# Designing a minibinder for a ribonuclease P protein

The target is the ribonuclease P protein component from Bacteroides sp.

Target sequence: MSTKQTLSKDERLKSSLGIEDLLKNGHTESGFPLKIFWSYSGDSRQKSPVRVAVLVPRRKFKRAVDRNLMKRRIREAYRLNKNLIYEPLAERNLNISLIILFLSDEFISFERLESGMQVLLLRLVKKLS

Starting minibinder sequence: MSKEEIAKKIQKEIIKEASGESDPDEVYDAVVELLKELGLDDDYRPEVYEMPLSDDGKKQHIIYLKSPDGNDISIVIPPKDEIEELLANQ

Predicted starting complex, target first:
Amino acid sequence: MSTKQTLSKDERLKSSLGIEDLLKNGHTESGFPLKIFWSYSGDSRQKSPVRVAVLVPRRKFKRAVDRNLMKRRIREAYRLNKNLIYEPLAERNLNISLIILFLSDEFISFERLESGMQVLLLRLVKKLS
Amino acid sequence: MSKEEIAKKIQKEIIKEASGESDPDEVYDAVVELLKELGLDDDYRPEVYEMPLSDDGKKQHIIYLKSPDGNDISIVIPPKDEIEELLANQ
């Protein structure tokens, strides 16, 4: 069984350009254990409808192995549900940048992560112009 | 003090001593002390996130101030070289 739980390079948000603006001025949705920030992308080179970063707090998950495990679970929950927003974004010819913050100070089961992810992504779709 | 003013004040004070390469626990402690000095320690609970910027290890910190009323604040602490450019443009 494959253990790949990563997003493709085209789907990763790694550039410093625009991250501060996204965090200051972007749209938000909150639902424990997650919070999202998102904004429309003006980058014509964006090949995926969404560029995403997943952040886990350093202080509460001090071991790198624990942070990486939680990131992989959150990325997998996103990957399995991303079509909830990919299809509406593609239909409207929109691209976004997305940051997903993990808010919990402990591990969260995959079921709870996936439920939270689905709710937040559907709320995002409701706010699309 | 507006959210924008709070964010700018905290960023300005933190970058005097720290950058995205700094120990996030030291950044956290500095933020806690600064919130106390500003009288904001009952309004906000801080958290620090590390965000990689490139495959070569360059990174930034995101200071996230959680508010019970949902008026949270995010502050970017950039890498040291970007701080030097930021300060040169003042």

Every structure and outcome here comes from computation, and no affinity has been measured.

## The binder's loops and first strand

The binder's Asp72 sits in a loop and forms a salt bridge with the target's Lys35. Is predicted binding preserved in the Asp72Trp variant? No, it is greatly reduced, and the complex can no longer be modelled with confidence. Tryptophan removes the charge and adds a large ring system, so either the lost pairing or crowding could be responsible.

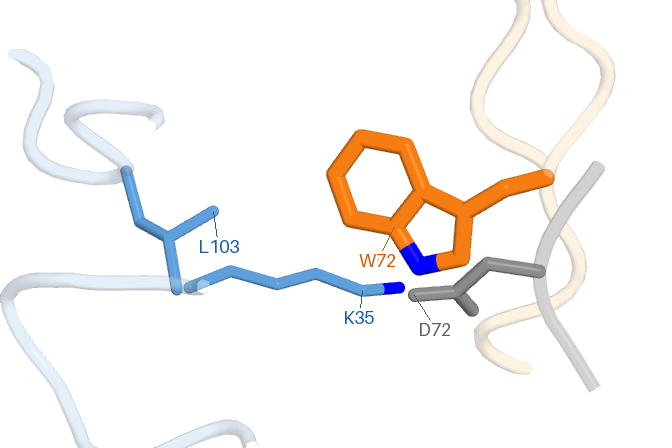
Asp72Trp is shown with the target's Lys35 and Leu103, with the old side chain gray, the new one orange and target residues blue. Dashes in these pictures mark polar contacts in a single prediction; the text counts only contacts that most of the models share.

In another binder loop, Leu53 rests against the target's Ser16. If we make Leu53Ile, do we lose affinity? No, predicted affinity is kept. Isoleucine lies against the same serine, which suggests that a similarly sized aliphatic side chain serves equally well. The starting design remains the running best.

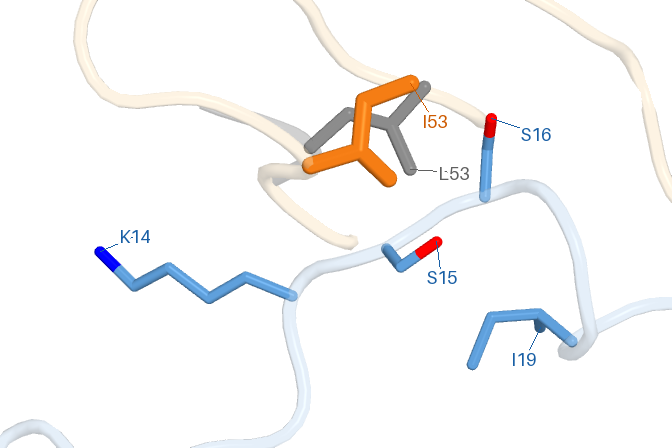
Leu53Ile is shown with the target's Lys14, Ser15, Ser16 and Ile19.

The target's Ser16, Leu53's partner, is also grazed by Glu82 of the binder's third helix. Should Leu53Met + Glu82Ile be avoided? Yes, predicted binding drops. Met53 makes a backbone-to-backbone hydrogen bond with Ser16 in place of the packing contact, and Ile82 has no lasting contact with the target. We cannot tell which mutation costs more.

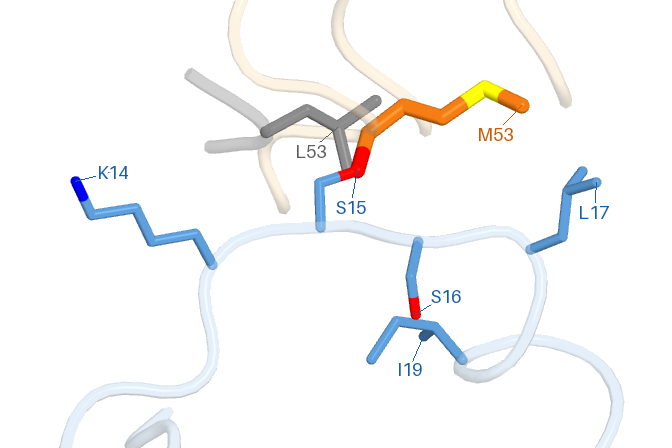
Leu53Met is shown with the target's Lys14, Ser15, Ser16, Leu17 and Ile19.

Met51, on the binder's first strand, nestles against the target's Ile19 and Leu55. Is the Met51Val variant a poorer binder than the running best? Yes, it is predicted to be far poorer, with no reliable placement on the target. Valine is hydrophobic too, but it is short and branches close to the backbone. This patch probably needs methionine's reach and flexibility.

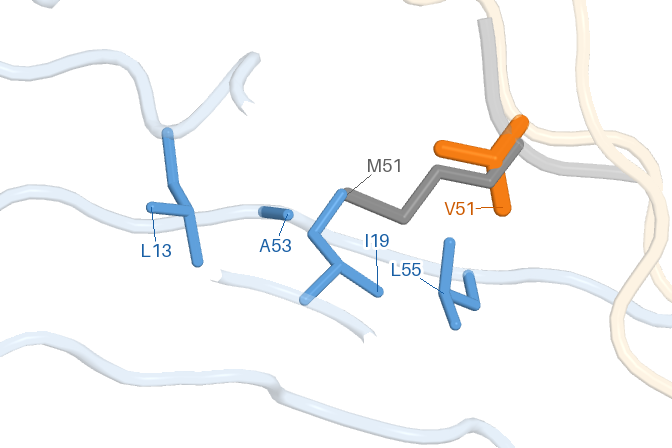
Met51Val is shown with the target's Leu13, Ile19, Ala53 and Leu55.

Return to the binder's Leu53 and its contact with the target's Ser16. If Leu53Trp were adopted, would it be worth keeping? No, predicted binding declines, and the docking becomes uncertain. Since isoleucine is tolerated, the likely trouble is the bulk of the indole against this target loop.

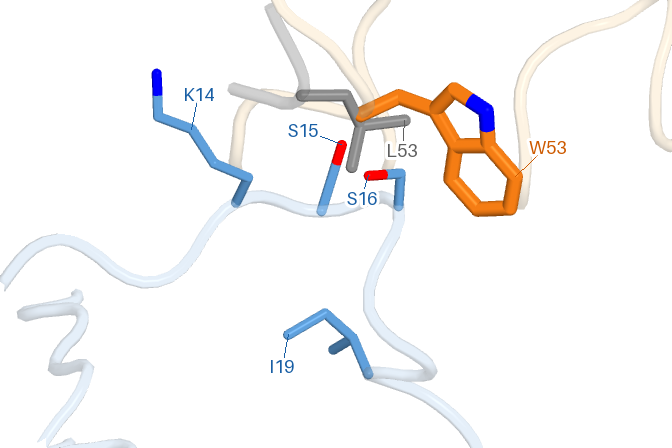
Leu53Trp is shown with the target's Lys14, Ser15, Ser16 and Ile19.

Nearby, the binder's Asp55 forms a salt bridge with the target's Lys14. Is binding preserved in the Asp55Thr variant? Yes, in the prediction it is essentially preserved, although threonine makes no persistent target contact. A salt bridge between loops may be worth little when water can satisfy both charges. We stay with the starting design.

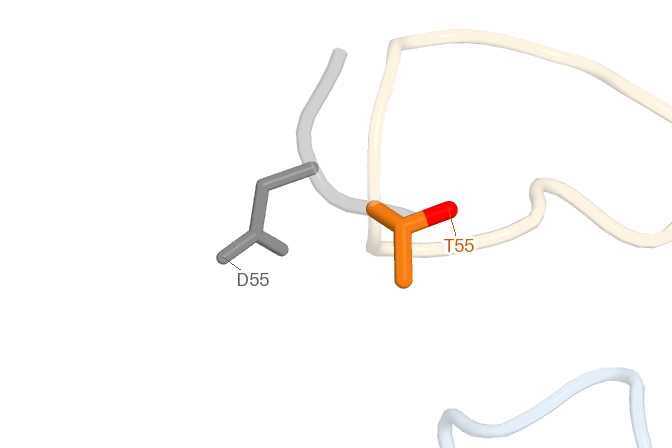
Asp55Thr is shown with the old binder laid onto the new pose and no target residue near enough to draw.

## Around the target's Pro57 and Ser16

Glu47, on the binder's first strand, leans on the target's Pro57, while Ile15 in the first helix has no regular target contact. If we make Ile15Met + Glu47Trp, do we lose affinity? No, we gain a great deal of predicted affinity, and this variant becomes the running best.

Met15 still stays clear of the target, but Trp47 spreads across its Pro57, Leu103 and Ser104. The binder's Tyr64 now reaches Leu103 too. Salt bridges form from binder Asp29 to target Arg59 and from binder Arg45 to target Asp105, while binder Glu50 loses its bridge to target Arg58. A broad ring covering proline and leucine is an appealing explanation, though this variant alone cannot separate the two mutations.

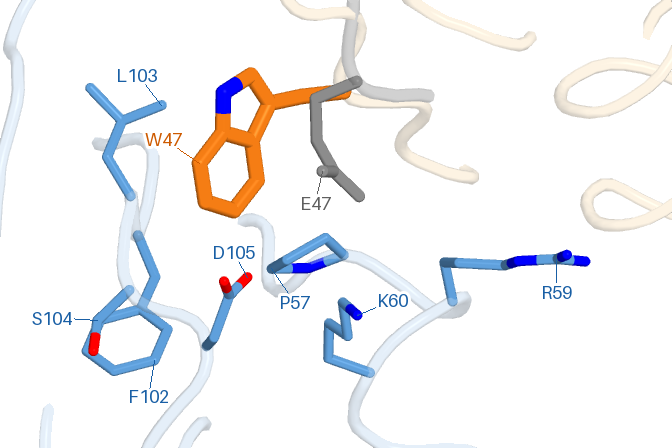
Glu47Trp is shown with the target's Pro57, Arg59, Lys60, Phe102, Leu103, Ser104 and Asp105.

On the same binder strand, Tyr49 lies against the target's Leu55, Val56, Pro57 and Leu101 and hydrogen-bonds to the backbone of Phe102. Should Tyr49Asn be avoided? Yes, predicted binding drops steeply, and no dependable complex emerges. Asparagine can form hydrogen bonds, but it is probably too small and polar to fill this hydrophobic site.

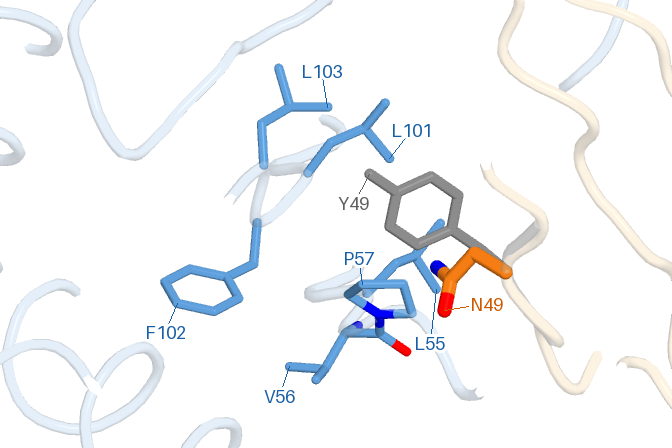
Tyr49Asn, laid onto the earlier design's pose, is shown with the target's Leu55, Val56, Pro57, Leu101, Phe102 and Leu103.

Gln60, on the binder's second strand, touches the target's Ser16. Is the Gln60Ala variant a poorer binder than the running best? No, it is predicted to be a better one, and we carry it forward. Alanine itself makes no lasting contact, but the binder's Ile62 and Val76 now both meet the target's Ile19. Trimming a long polar side chain may let these hydrophobic surfaces settle together.

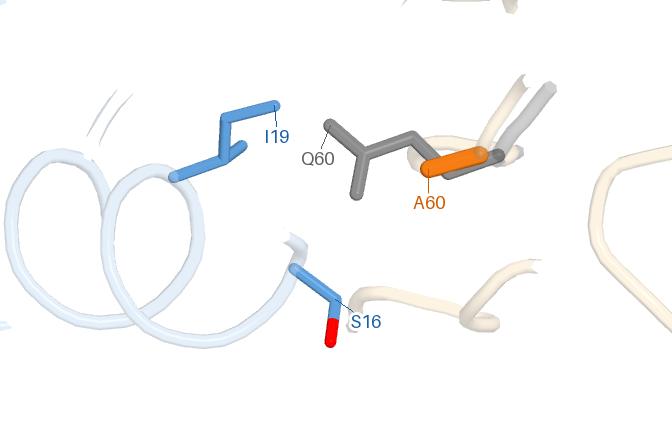
Gln60Ala is shown with the target's Ser16 and Ile19.

In the binder's helices, Tyr28 lies against the target's Arg59, and Glu82 now hydrogen-bonds to its Ser16. If Tyr28Ile + Glu82Asp were adopted, would it be worth keeping? No, predicted binding declines. Asp82 retains the hydrogen bond, but Ile28 loses touch with the target. Arg59 also loses its salt bridge to the binder's Asp29 and ends up near the binder's Arg45, a like charge. Despite a backbone hydrogen bond gained between binder Val48 and target Arg58, the disturbance around Arg59 may explain the decline, though neither mutation is tested alone.

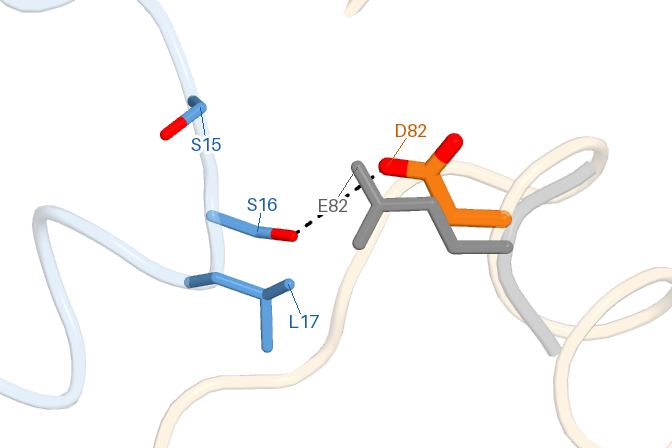
Glu82Asp is shown with the target's Ser15, Ser16 and Leu17.

## The sheet and its surroundings

Ile62, on the binder's second strand, packs against the target's helical Ile19 and Leu23, while binder Asp72 pairs with target Lys35. Is predicted binding preserved in the Ile62Asp + Asp72Gln variant? No, it is sharply reduced, and the modelled arrangement is unreliable. Pressing a carboxylate against hydrophobic side chains should be costly, but the charge at position 72 disappears as well, so the blame cannot be assigned.

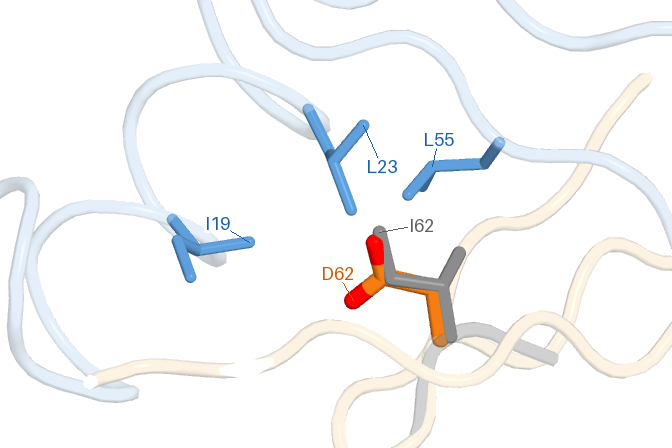
Ile62Asp, laid onto the earlier design's pose, is shown with the target's Ile19, Leu23 and Leu55.

The binder's Gly70 sits in a loop without any consistent target contact. If we make Gly70Asp, do we lose affinity? No, computed affinity is about the same, and the running best stands. Aspartate finds no partner either, and a salt bridge between binder Asp23 and target Arg58 disappears at no evident cost.

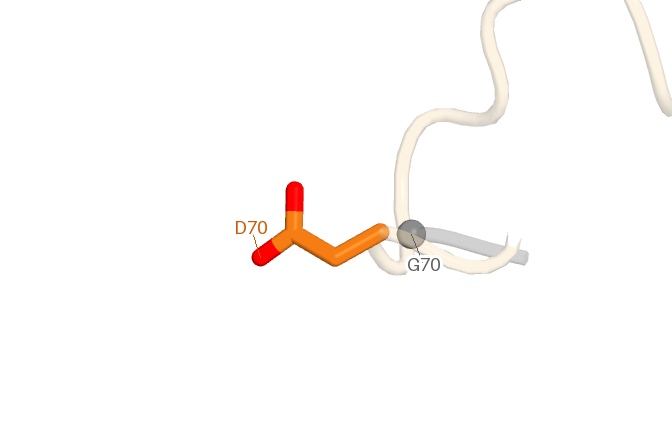
Gly70Asp is shown with no target residue near enough to draw.

Leu86, in the binder's third helix, also lies away from the target. Should Leu86Ile be avoided? Not necessarily; it is predicted to be neutral. Isoleucine stays out of the interface too, so this conservative swap has little to act on, and we keep leucine.

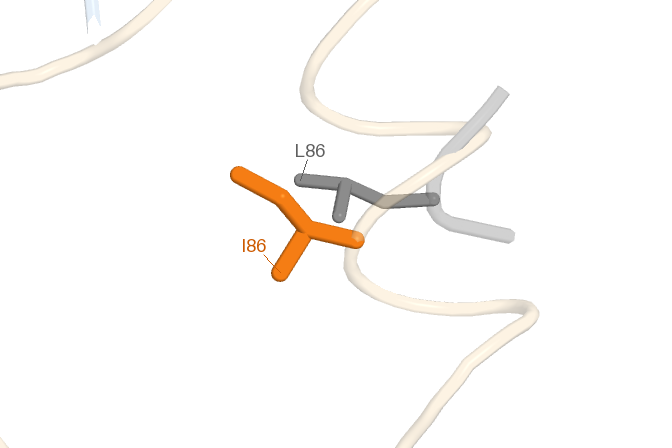
Leu86Ile is shown with no target residue close enough to appear.

The binder's Trp47 covers the target's Pro57, Leu103 and Ser104. Is the Trp47Glu variant, which keeps Met15 and Ala60, a poorer binder than the running best? Yes, it is predicted to be poorer. Glutamate packs only against Pro57 and brings its negative charge close to the target's Asp105. The salt bridges from binder Asp23, Asp29 and Arg45 to target Arg58, Arg59 and Asp105, respectively, all vanish. This reversal isolates a benefit of tryptophan, probably from both wider coverage and the absence of repulsion. Whether Met15 adds anything remains unknown.

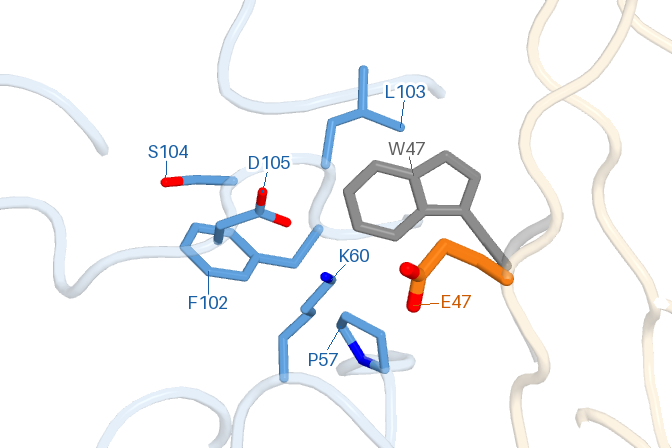
Trp47Glu is shown with the target's Pro57, Lys60, Phe102, Leu103, Ser104 and Asp105.

Tyr64, on the binder's second strand, hydrogen-bonds to the target's Lys35 and packs against Lys35, Phe37, Leu101 and Leu103. If Tyr64Ile were adopted, would it be worth keeping? Not especially; predicted binding barely changes, and tyrosine stays. Isoleucine holds on to Phe37 and Leu101, suggesting that hydrophobic contact there matters more than the ring or its hydroxyl.

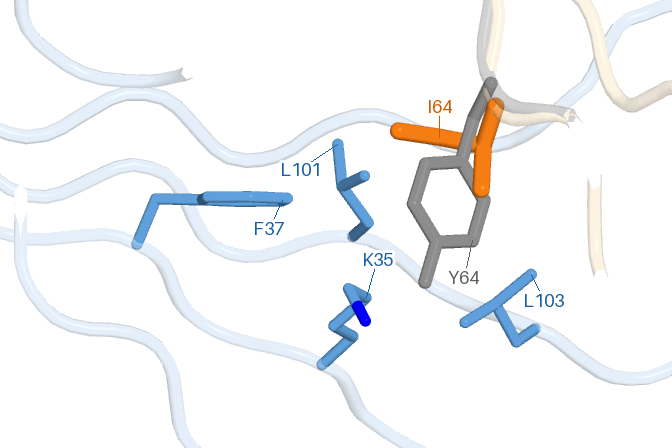
Tyr64Ile is shown with the target's Lys35, Phe37, Leu101 and Leu103.

Consider again the binder's Tyr49, set among the target's Leu55, Val56, Pro57 and Leu101 and bonded to the Phe102 backbone, together with binder Glu82, bonded to target Ser16. Is predicted binding preserved in the Tyr49Met + Glu82Arg variant? No, it is much reduced. Met49 keeps Leu55, Pro57 and Leu101 but lets go of Val56 and Phe102, and Arg82 only brushes Ser16 and Leu17. New contacts from binder Ile62 to target Leu55 and from binder Ser74 to the backbone of target Leu23 do not compensate. Methionine may fill the site less well than a ring, but the charge reversal at position 82 could also contribute.

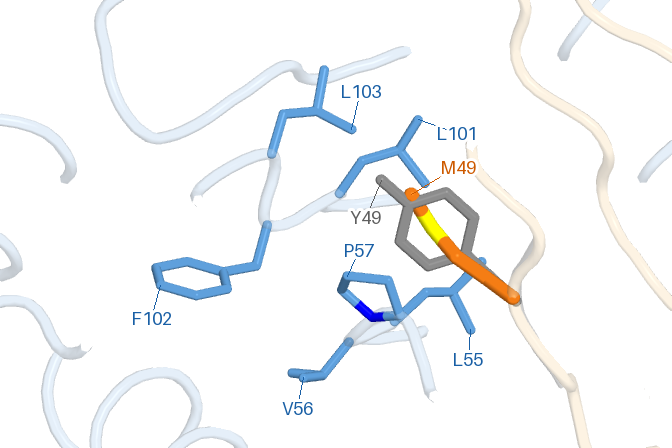
Tyr49Met is shown with the target's Leu55, Val56, Pro57, Leu101, Phe102 and Leu103.

Val76, on the binder's third strand, touches Ile19 and Glu20 of the target's helix. If we make Val76Tyr, do we lose affinity? No, we gain predicted affinity, and this is the new running best. The larger ring extends to Leu23, probably covering the helix more fully.

The surroundings adjust as well. Binder Gln11 hydrogen-bonds to target Glu20, binder Asp55 regains target Lys14, binder Met51 trades target Ala53 for Ile99, and binder Ile62 releases target Ile19. Notice that binder Asp72 loses its salt bridge to target Lys35. That pairing appears dispensable here, so bulk may have been the greater problem with Asp72Trp.

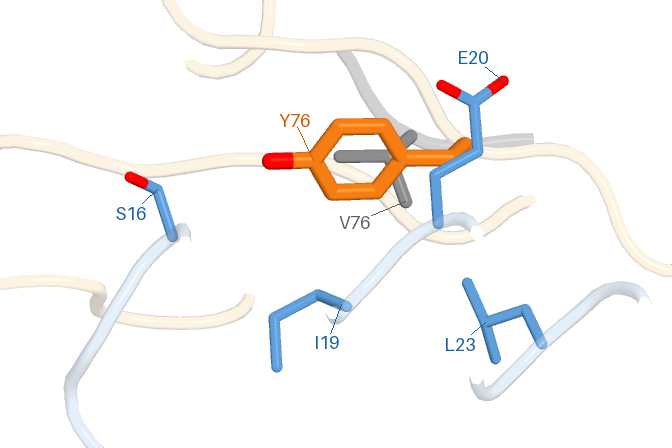
Val76Tyr is shown with the target's Ser16, Ile19, Glu20 and Leu23.

The binder's Tyr49 now packs against the target's Leu55, Val56, Pro57, Leu101 and Phe102, and still hydrogen-bonds to the Phe102 backbone. Should Tyr49Phe be avoided? Not necessarily; the prediction is neutral, and we keep tyrosine. Phenylalanine gives up the hydrogen bond but retains all the packing and adds Leu103. Set beside the asparagine and methionine variants, this points to the aromatic ring as the important feature.

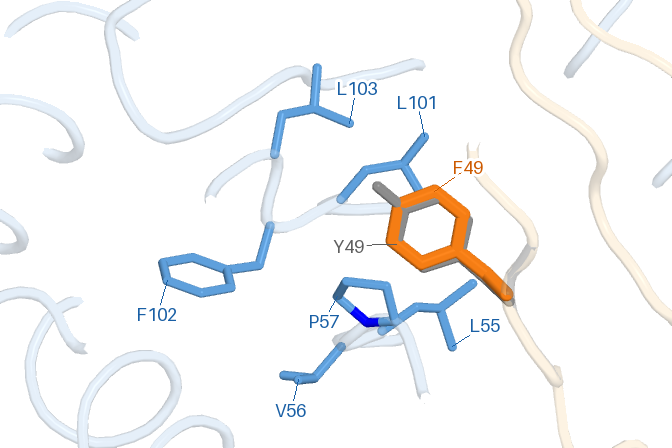
Tyr49Phe is shown with the target's Leu55, Val56, Pro57, Leu101, Phe102 and Leu103.

On either side of the binder's Met51, Glu50 skims the target's Leu55 and Arg58, and Pro52 skims its Leu13, Lys14 and Leu55. Is the Glu50Trp + Pro52Ser variant a poorer binder than the running best? Yes, it is predicted to be poorer. Trp50 lies against Arg58, while Ser52 has no sustained contact. New polar links join binder Asp25, Val48 and Tyr76 to target Lys62, Arg58 and Ser16, respectively. However, binder Met51 loses target Leu13 and Ile99, and binder Ile62 also loses Ile99. The hydrophobic packing surrendered may be worth more than the polar contacts gained, and either mutation could be the cause.

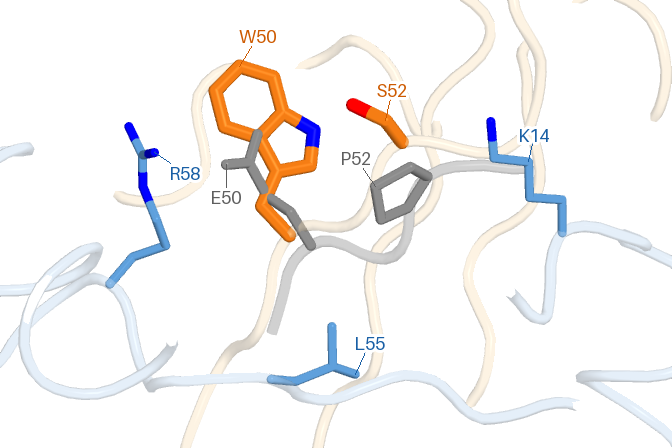
Glu50Trp + Pro52Ser is shown with the target's Lys14, Leu55 and Arg58.

## What this target wants from a binder

The best design overall carries Ile15Met + Glu47Trp + Gln60Ala + Val76Tyr. It is predicted to bind far better than the starting design, with a confidently modelled interface.

Final sequence: MSKEEIAKKIQKEIMKEASGESDPDEVYDAVVELLKELGLDDDYRPWVYEMPLSDDGKKAHIIYLKSPDGNDISIYIPPKDEIEELLANQ

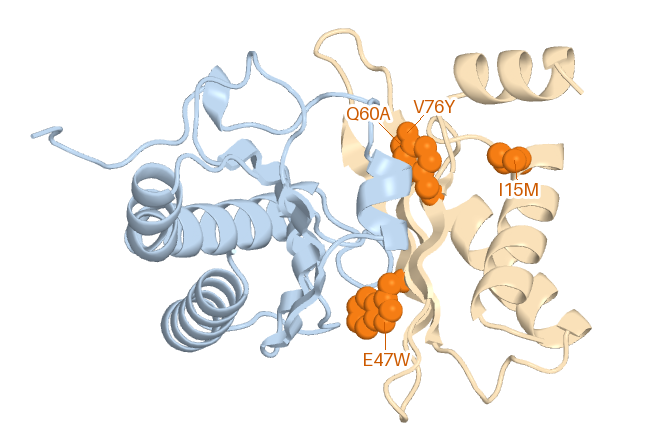
The whole final complex is shown with the target pale blue, the binder pale orange and the side chains that differ from the start as orange spheres.

The predictions favor a binder sheet that presents large hydrophobic side chains. On the first strand, they favor tryptophan at position 47 over the target's Pro57 and Leu103, tyrosine or phenylalanine at 49 among its Leu55, Pro57 and Leu101, and methionine's long reach at 51 toward its Ile19 and Leu55. Facing the target's helix, they favor tyrosine at binder position 76, a small residue at 60 and, less certainly, a hydrophobic one at 62. Binder position 64 accepts tyrosine or isoleucine, and 53 accepts leucine or isoleucine.

The predictions argue against valine at binder position 51, asparagine at 49, glutamate at 47 near the target's Asp105, and tryptophan at 53 or 72. Individual polar contacts, such as the Asp55 salt bridge or the hydrogen bonds of Tyr49 and Tyr64, can go with little predicted cost, so the predictions favor securing the hydrophobic fit first.